The target is methionine--tRNA ligase from the TACK group.

Target sequence: MSNITYDDFAKLDLRVAKIIETEPIPGKSRIIKGTIDLGDDKRDVIIGGAQYYQPEDLVGKTVIVIANLEPKKMAGVESNAMLLAADVDDKPFWLTVNEDVPLGSPIK

Starting nanobody binder, numbered sequentially: QLQLVESGGGLVQAGGSMRLSCAASGSIRYATMGWHRQAPGKQRELVAAIDPAGTEYDDSVKGRFTISRDNTKNTVYLQMNSLKVEDTAVYYCARERFLYAEFIYYWGQGTQVTVSS

In silico complex, binder last:
Amino acid sequence: MSNITYDDFAKLDLRVAKIIETEPIPGKSRIIKGTIDLGDDKRDVIIGGAQYYQPEDLVGKTVIVIANLEPKKMAGVESNAMLLAADVDDKPFWLTVNEDVPLGSPIK
Amino acid sequence: QLQLVESGGGLVQAGGSMRLSCAASGSIRYATMGWHRQAPGKQRELVAAIDPAGTEYDDSVKGRFTISRDNTKNTVYLQMNSLKVEDTAVYYCARERFLYAEFIYYWGQGTQVTVSS
């Protein structure tokens, strides 16, 4: 694994967001559609690991997202952002902040 | 790197039973694991899957096959009962991962199950 430059890291648009809504995807038990609030923008995302959590574990949760991924479409949902998580045997443990901060706050 | 090693296959008469094992090189505690099979000239198809929320079976094996796991041994099992000739296939252990809008599968080497009449 080689090092990256700071300029490579700086390409990532990492932001504080909040999950404001989730919706089941018909026929899919391991993914769910979420709506995230970035402060001045709201987006649909595909959230993995739906088999491990209930909607109340997700809605209202403050999360860290990468907001500038190339768009992908899956199960009728177009997504260009992804929640960041610690990956423990394919179970996501989502990153958050230790205190309330404005939505859309950049991560450095 | 994750490795999956199947064992327990072989020859069995129709109506018999057989148990397959899949040993993983790392933890499977939260993983989605499965068994797939490929009969000669056919595409690989799902037989059974297991994750922390439950199990799933192909209709052709319901009531006859049982998937289970032992997280302390990092092992997944397929108990196959009331075997039929049409169950003859190479059986593959699989681990499913979800990576940004895509499911990816990691496969074992496979184990042959042959059911004779």
């Amino acid at each position: 694994m080689s090092n990256i430059t700071y300029d490579d890291f700086a390409k990532l648009d990492l932001r504080v967001a909040k999950i404001i809504e989730t919706e089941p995807i018909p026929g899919k038990s391991r993914i769910i559609k979420g709506t995230i609030d970035l402060g001045d923008d709201k987006r649909d995302v595909i959230i993995g690991g739906a088999q491990y959590y209930q909607p109340e574990d997700l809605v209202g949760k403050t999360v860290i997202v990468i907001a500038n991924l190339e768009p992908k479409k899956m199960a009728g949902v177009e997504s260009n952002a992804m929640l960041l998580a610690a990956d423990v045997d394919d179970k996501p443990f989502w990153l958050t902040v230790n205190e309330d901060v404005p939505l859309g706050s950049p991560i450095k | 790197q994750l490795q999956l090693v199947e064992s327990g296959g072989g020859l069995v008469q129709a109506g018999g039973s057989m148990r397959l094992s899949c040993a993983a090189s790392g933890s499977i505690r939260y993983a989605t694991m499965g068994w797939h099979r490929q009969a000669p000239g056919k595409q690989r198809e799902l037989v059974a899957a297991i994750d922390p929320a439950g199990t799933e079976y192909d209709d052709s094996v319901k009531g006859r096959f049982t998937i289970s796991r032992d997280n302390t041994k990092n092992t997944v099992y397929l108990q196959m009962n009331s075997l039929k000739v049409e169950d003859t296939a190479v059986y593959y252990c699989a681990r499913e991962r979800f990576l940004y809008a895509e499911f990816i599968y990691y496969w074992g080497q496979g184990t042959q199950v042959t059911v004779s009449s």

All structures and outcomes described here are computational predictions, not measurements.

## Design 1: Y30F

Y30F replaces the binder's CDR1 Tyr30, which contacts target Tyr52, Val88, Asp89 and Lys91. Predicted binding is on par with the parent, the best design so far, which is retained. Phe30 loses the packing against Tyr52 but keeps its backbone hydrogen bond to it and the other contacts, so the hydroxyl appears dispensable.

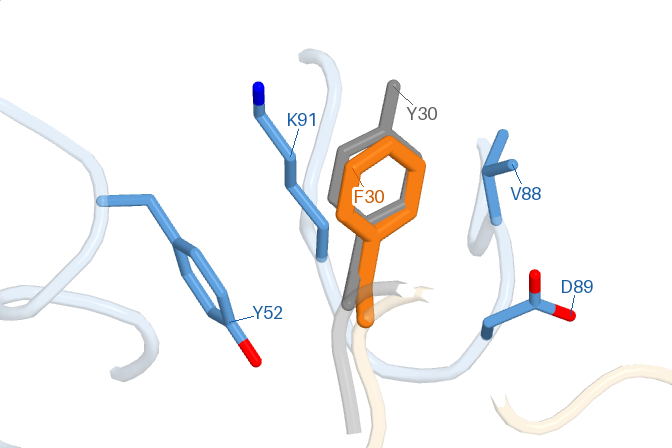
Y30F, with the old side chain gray, the new one orange, and target Tyr52, Val88, Asp89 and Lys91 blue. These views use one predicted model apiece and draw its polar contacts as dashes; some don't hold up in repeat predictions, and the text doesn't count them.

## Design 2: R97N and F103V

In CDR3, Arg97 forms salt bridges with target Asp87 and Asp90, while Phe103 rests against target Arg30, Ile31 and Met74. The model estimates that R97N with F103V greatly diminishes binding, and the parent stays. No reliable binding mode emerges; lost charge, lost nonpolar bulk or both may be responsible.

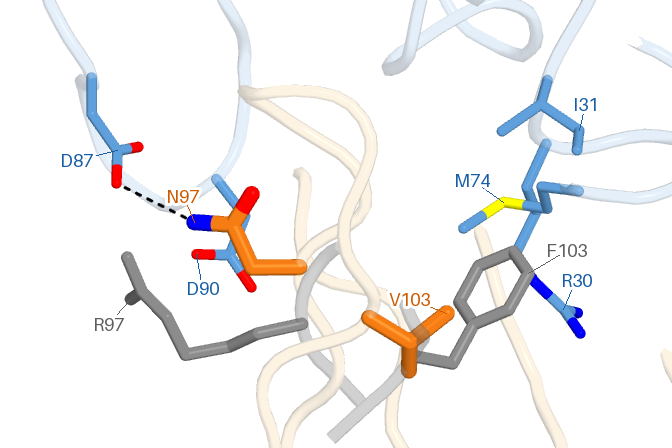
R97N and F103V with target Arg30, Ile31, Met74, Asp87 and Asp90.

## Design 3: A53S

Ala53 in CDR2 only grazes target Gln51. Introduced into the binder, A53S leaves predicted affinity about the same and is not kept. Serine is equally peripheral, apparently gaining nothing from its hydroxyl.

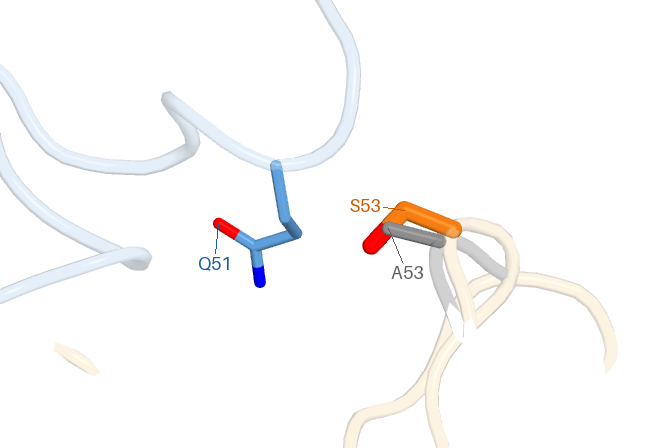
A53S beside target Gln51.

## Design 4: S27R and A31S

In CDR1, Ser27 hydrogen-bonds to target Asp89, and Ala31 lightly contacts target Tyr52, Asp89 and Asp90. After S27R and A31S, modelled binding improves, and this design becomes the parent.

Arg27 forms a salt bridge with Asp89, while Ser31 hydrogen-bonds to the Asp89 backbone and to Asp90. Binder Tyr30 and Arg97 lose some packing. A positive charge and a hydroxyl both plausibly suit this acidic loop, but their contributions cannot be separated.

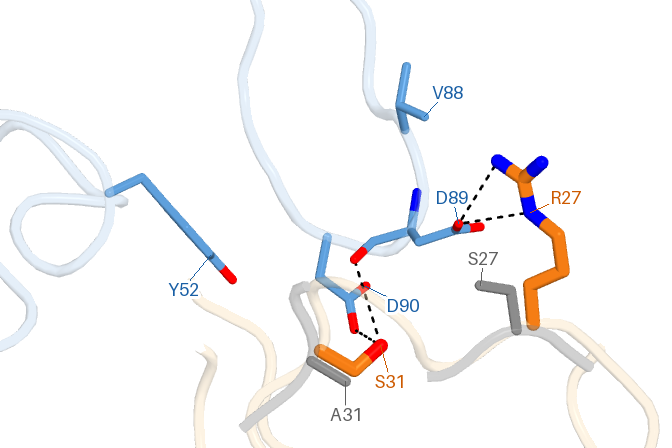
S27R and A31S with target Tyr52, Val88, Asp89 and Asp90.

## Design 5: F103V

F103V, now alone, replaces the binder ring lying against target Arg30, Ile31 and Met74. The result is predicted to be a poorer binder than the parent and is dropped. Valine reaches only Arg30. Binder Phe98 also loses Met74, and binder Asp51 its salt bridge to Arg30, although new contacts form elsewhere. The larger ring probably fills this nonpolar patch and supports its neighbors.

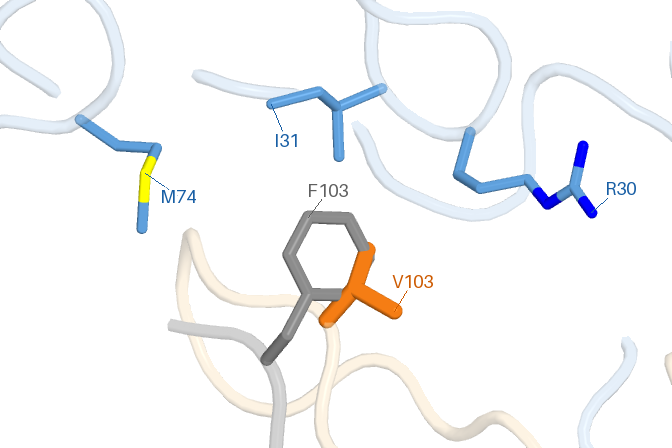
F103V with target Arg30, Ile31 and Met74.

## Design 6: R27N and Y30F

Binder Arg27 pairs with target Asp89, and Tyr30 lies against target Val88, Asp89 and Lys91. The model estimates that R27N with Y30F boosts binding, and both are carried forward.

Asn27 still touches Asp89, but the salt bridge passes to binder Arg29, and Ser31 loses a backbone hydrogen bond. Phe30 exchanges packing against Val88 for target Tyr52. Since Y30F alone is neutral in an earlier background, the gain may reflect R27N or the combination.

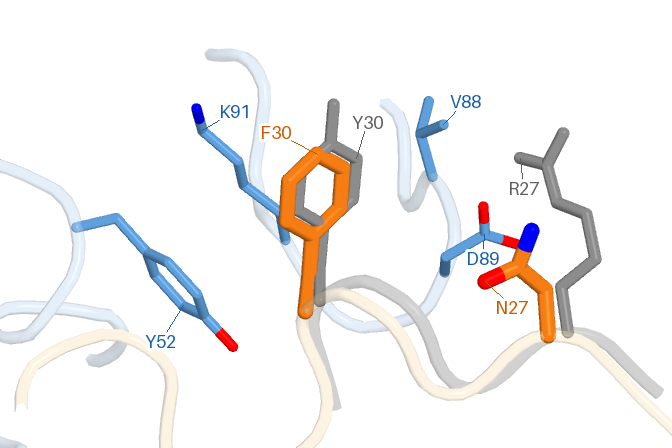
R27N and Y30F with target Tyr52, Val88, Asp89 and Lys91.

## Design 7: E96W

Glu96 in CDR3 forms a salt bridge with target Arg30. Introducing E96W gives improved predicted affinity and a new parent.

Trp96 only skims target Arg30 and Asp90, and binder Glu102 loses its salt bridge to target Lys72. Binder Phe30 and Phe103, however, gain packing against target Val88 and Arg30, respectively. The tryptophan's own contacts do not explain the gain, which may arise indirectly through loop shape.

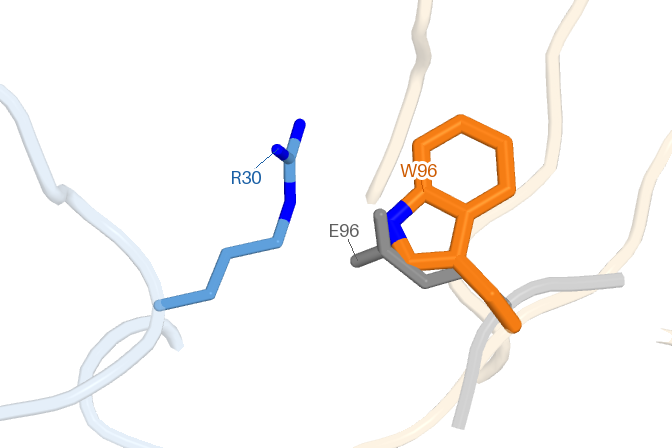
E96W beside target Arg30.

## Design 8: F98W and F103E

In CDR3, Phe98 sits against target Ile31, Ile46, Gly48 and Met74, sharing Ile31 and Met74 with Phe103. After F98W and F103E, computed binding is sharply reduced, and the parent stands. Trp98 keeps the same partners, whereas Glu103 leaves the patch and merely brushes target Lys28. A carboxylate probably suits this nonpolar surface poorly, though tryptophan's bulk may also contribute.

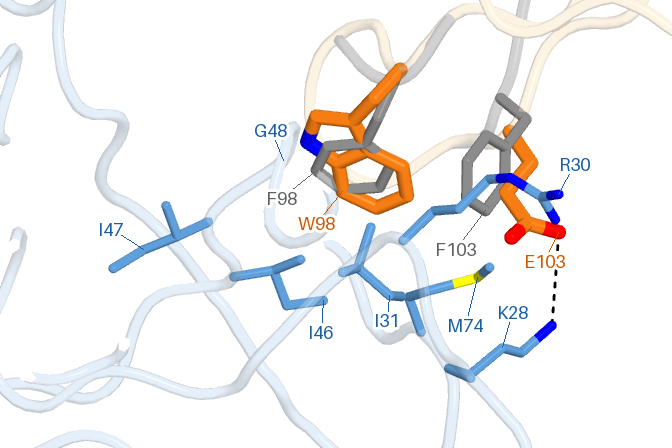
F98W and F103E with target Lys28, Arg30, Ile31, Ile46, Gly48 and Met74.

## Design 9: R29K and Y100T

Binder Arg29 pairs with target Asp89. Tyr100 in CDR3 contacts target Leu69, Lys72 and Met82 and hydrogen-bonds to the backbones of Glu70 and Ser79. With R29K and Y100T, the design is predicted to bind far more poorly than the parent and is discarded. It cannot be placed confidently. Threonine is probably too short to replace tyrosine, but R29K is not tested separately.

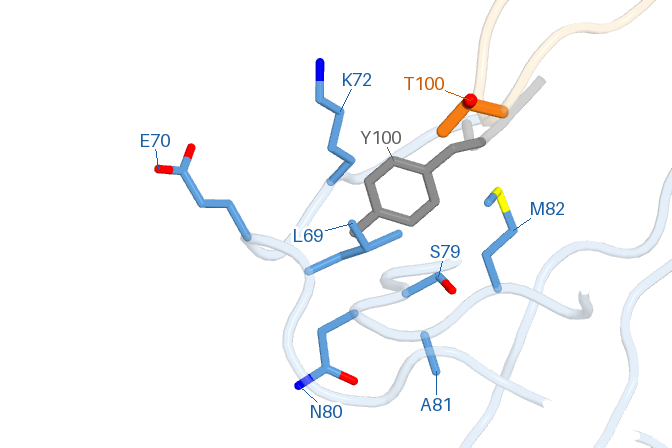
Y100T with target Leu69, Glu70, Lys72, Ser79 and Met82.

## Design 10: D51E and E102D

Asp51 in CDR2 forms a salt bridge with target Arg30 and touches Gln51, while Glu102 in CDR3 grazes target Met74. The model estimates that D51E with E102D severely weakens binding, so neither is kept. The bound arrangement is uncertain. Both replacements preserve charge, suggesting that length matters at one or both positions.

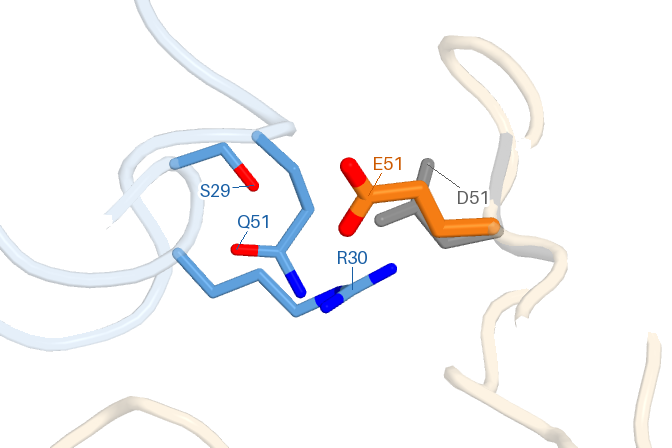
D51E laid onto the parent's pose, with target Ser29, Arg30 and Gln51.

## Design 11: P52V and E56Q

In CDR2, Pro52 rests against target Tyr52, and Glu56 forms a salt bridge with target Arg30. Together, P52V and E56Q roughly conserve predicted affinity, and the parent is retained. Val52 adds contact with target Gln51 as binder Ala53 loses it, and Gln56 hydrogen-bonds to Arg30. These exchanges may balance out.

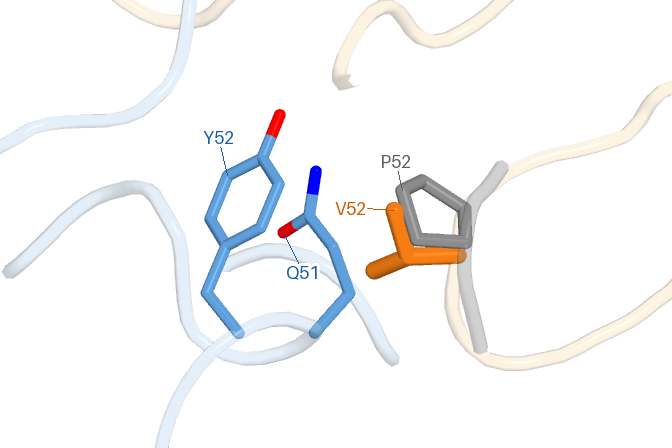
P52V with target Gln51 and Tyr52.

## Design 12: S31K and F98S

Binder Ser31 hydrogen-bonds to target Asp90, and Phe98 occupies the patch around target Ile31 and Ile46. After S31K and F98S, modelled binding falls steeply, and both are dropped. No dependable complex is predicted. Serine may leave the patch unfilled, and lysine may crowd the acidic loop despite its complementary charge.

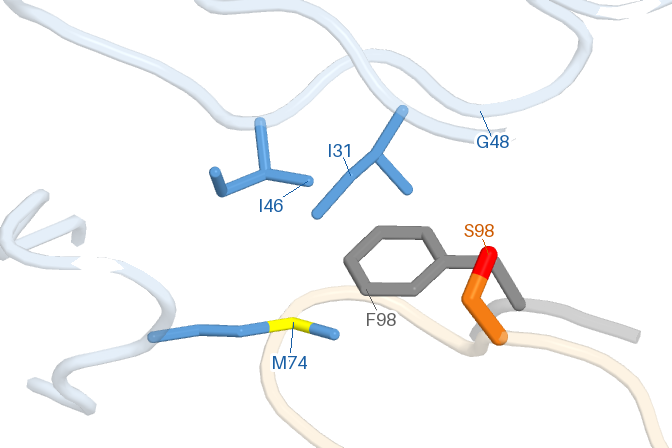
F98S with target Ile31, Ile46, Gly48 and Met74.

## Design 13: Y100N and E102W

Y100N replaces the binder tyrosine that reaches target Leu69, Lys72, Met82 and nearby backbone, and E102W the glutamate near target Met74. The expected result is a much poorer binder, and the parent stays. Its placement is unresolved. As in design 9, losing the tyrosine's ring and hydroxyl is a plausible cause, but the second replacement confounds it.

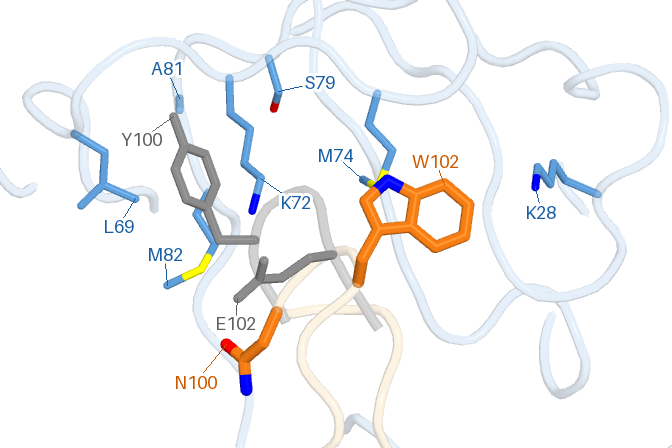
Y100N and E102W with target Lys28, Leu69, Lys72, Met74, Ser79 and Met82.

## Design 14: R29F and S31I

Binder Arg29 and Ser31 make polar contacts with target Asp89 and Asp90, respectively. The model estimates that R29F with S31I strongly diminishes binding, and neither is adopted. Phe29 finds no consistent partner, and Ile31 simply rests against Asp89. Nonpolar side chains supply neither the salt bridge nor the hydrogen bond, which likely explains the loss.

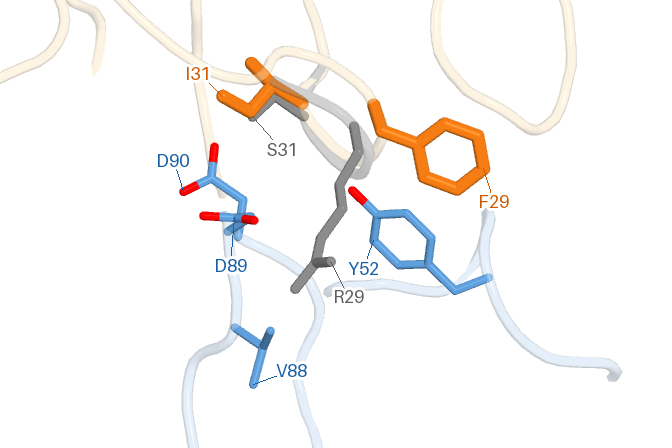
R29F and S31I with target Tyr52, Val88, Asp89 and Asp90.

## Design 15: F30W and E102W

Binder Phe30 contacts target Tyr52, Val88, Asp89 and Lys91, while Glu102 scarcely reaches target Met74. Introducing F30W and E102W severely compromises predicted affinity, so the parent remains. Trp30 preserves its position's contacts, and Trp102 gains one with target Lys72. The contacts do not explain this result.

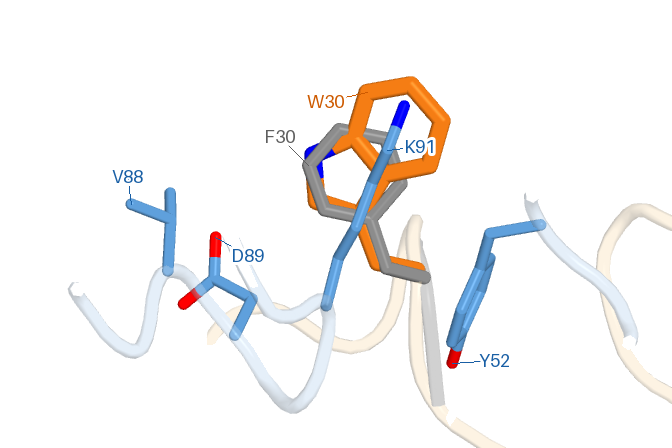
F30W with target Tyr52, Val88, Asp89 and Lys91.

## Design 16: F103G

F103G removes the binder side chain covering target Arg30, Ile31 and Met74. Computed binding is greatly reduced, and the replacement is rejected. No reliable pose is found. Together with the smaller loss for valine in an earlier parent, this suggests a need for nonpolar bulk, although glycine may also loosen the loop.

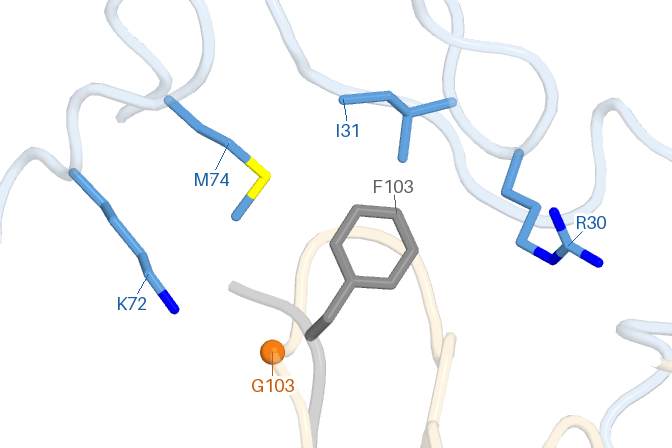
F103G with target Arg30, Ile31, Lys72 and Met74.

## Design 17: N27V and R95T

Binder Asn27 touches target Asp89, and Arg95 in CDR3 forms a salt bridge with target Asp90. With N27V and R95T, the design is predicted to be a far poorer binder and is not kept. Neither new residue holds a contact. Binder Ser31 gains hydrogen bonds, but Arg29 loses its salt bridge and Phe30 its hydrogen bond to target Tyr52. Reduced charge pairing with the acidic loop is a likely cause.

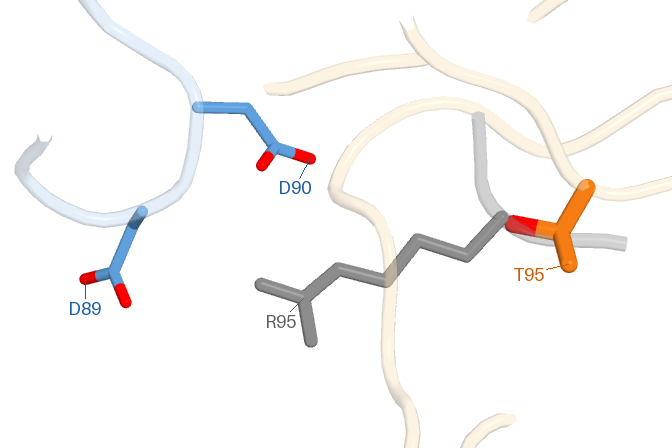
R95T with target Asp89 and Asp90.

## What the predictions favor

Design 7 is the best overall, carrying S27N, Y30F, A31S and E96W. It is predicted to bind far better than the starting nanobody, with moderate confidence in the interface.

Final sequence: QLQLVESGGGLVQAGGSMRLSCAASGNIRFSTMGWHRQAPGKQRELVAAIDPAGTEYDDSVKGRFTISRDNTKNTVYLQMNSLKVEDTAVYYCARWRFLYAEFIYYWGQGTQVTVSS

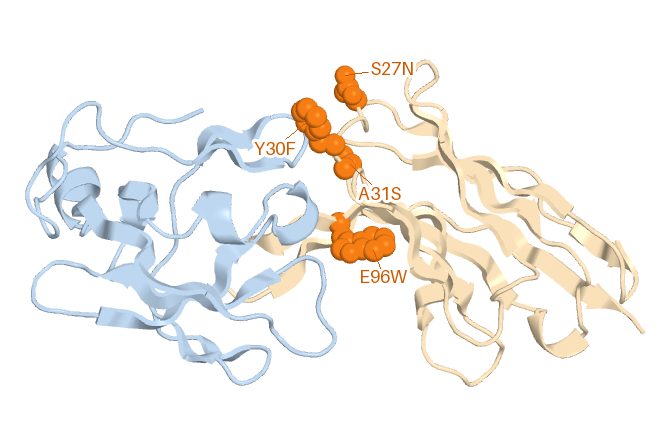
The final complex, with the target pale blue, the binder pale orange and side chains that differ from the start as orange spheres.

The predictions favor aromatic CDR3 residues: Phe98 and Phe103 on the patch around target Ile31 and Met74, and Tyr100 combining packing with hydrogen bonds to the target backbone. Of these, only Phe103 is tested by single replacements. At target Asp87, Asp89 and Asp90, they favor binder Arg29, Arg95 and Arg97 with a small hydrogen-bonding Ser31, flanked by phenylalanine or tyrosine at position 30. Binder Asp51 and Glu56 pair with target Arg30, though not every salt bridge is needed: position 56 tolerates glutamine alongside P52V, and position 96 favors tryptophan over glutamate.

The predictions disfavor shrinking or charging those CDR3 aromatics and stripping polar partners from the acidic loop. The pairs D51E with E102D and F30W with E102W are also best avoided, showing that preserving charge or contacts need not preserve predicted binding.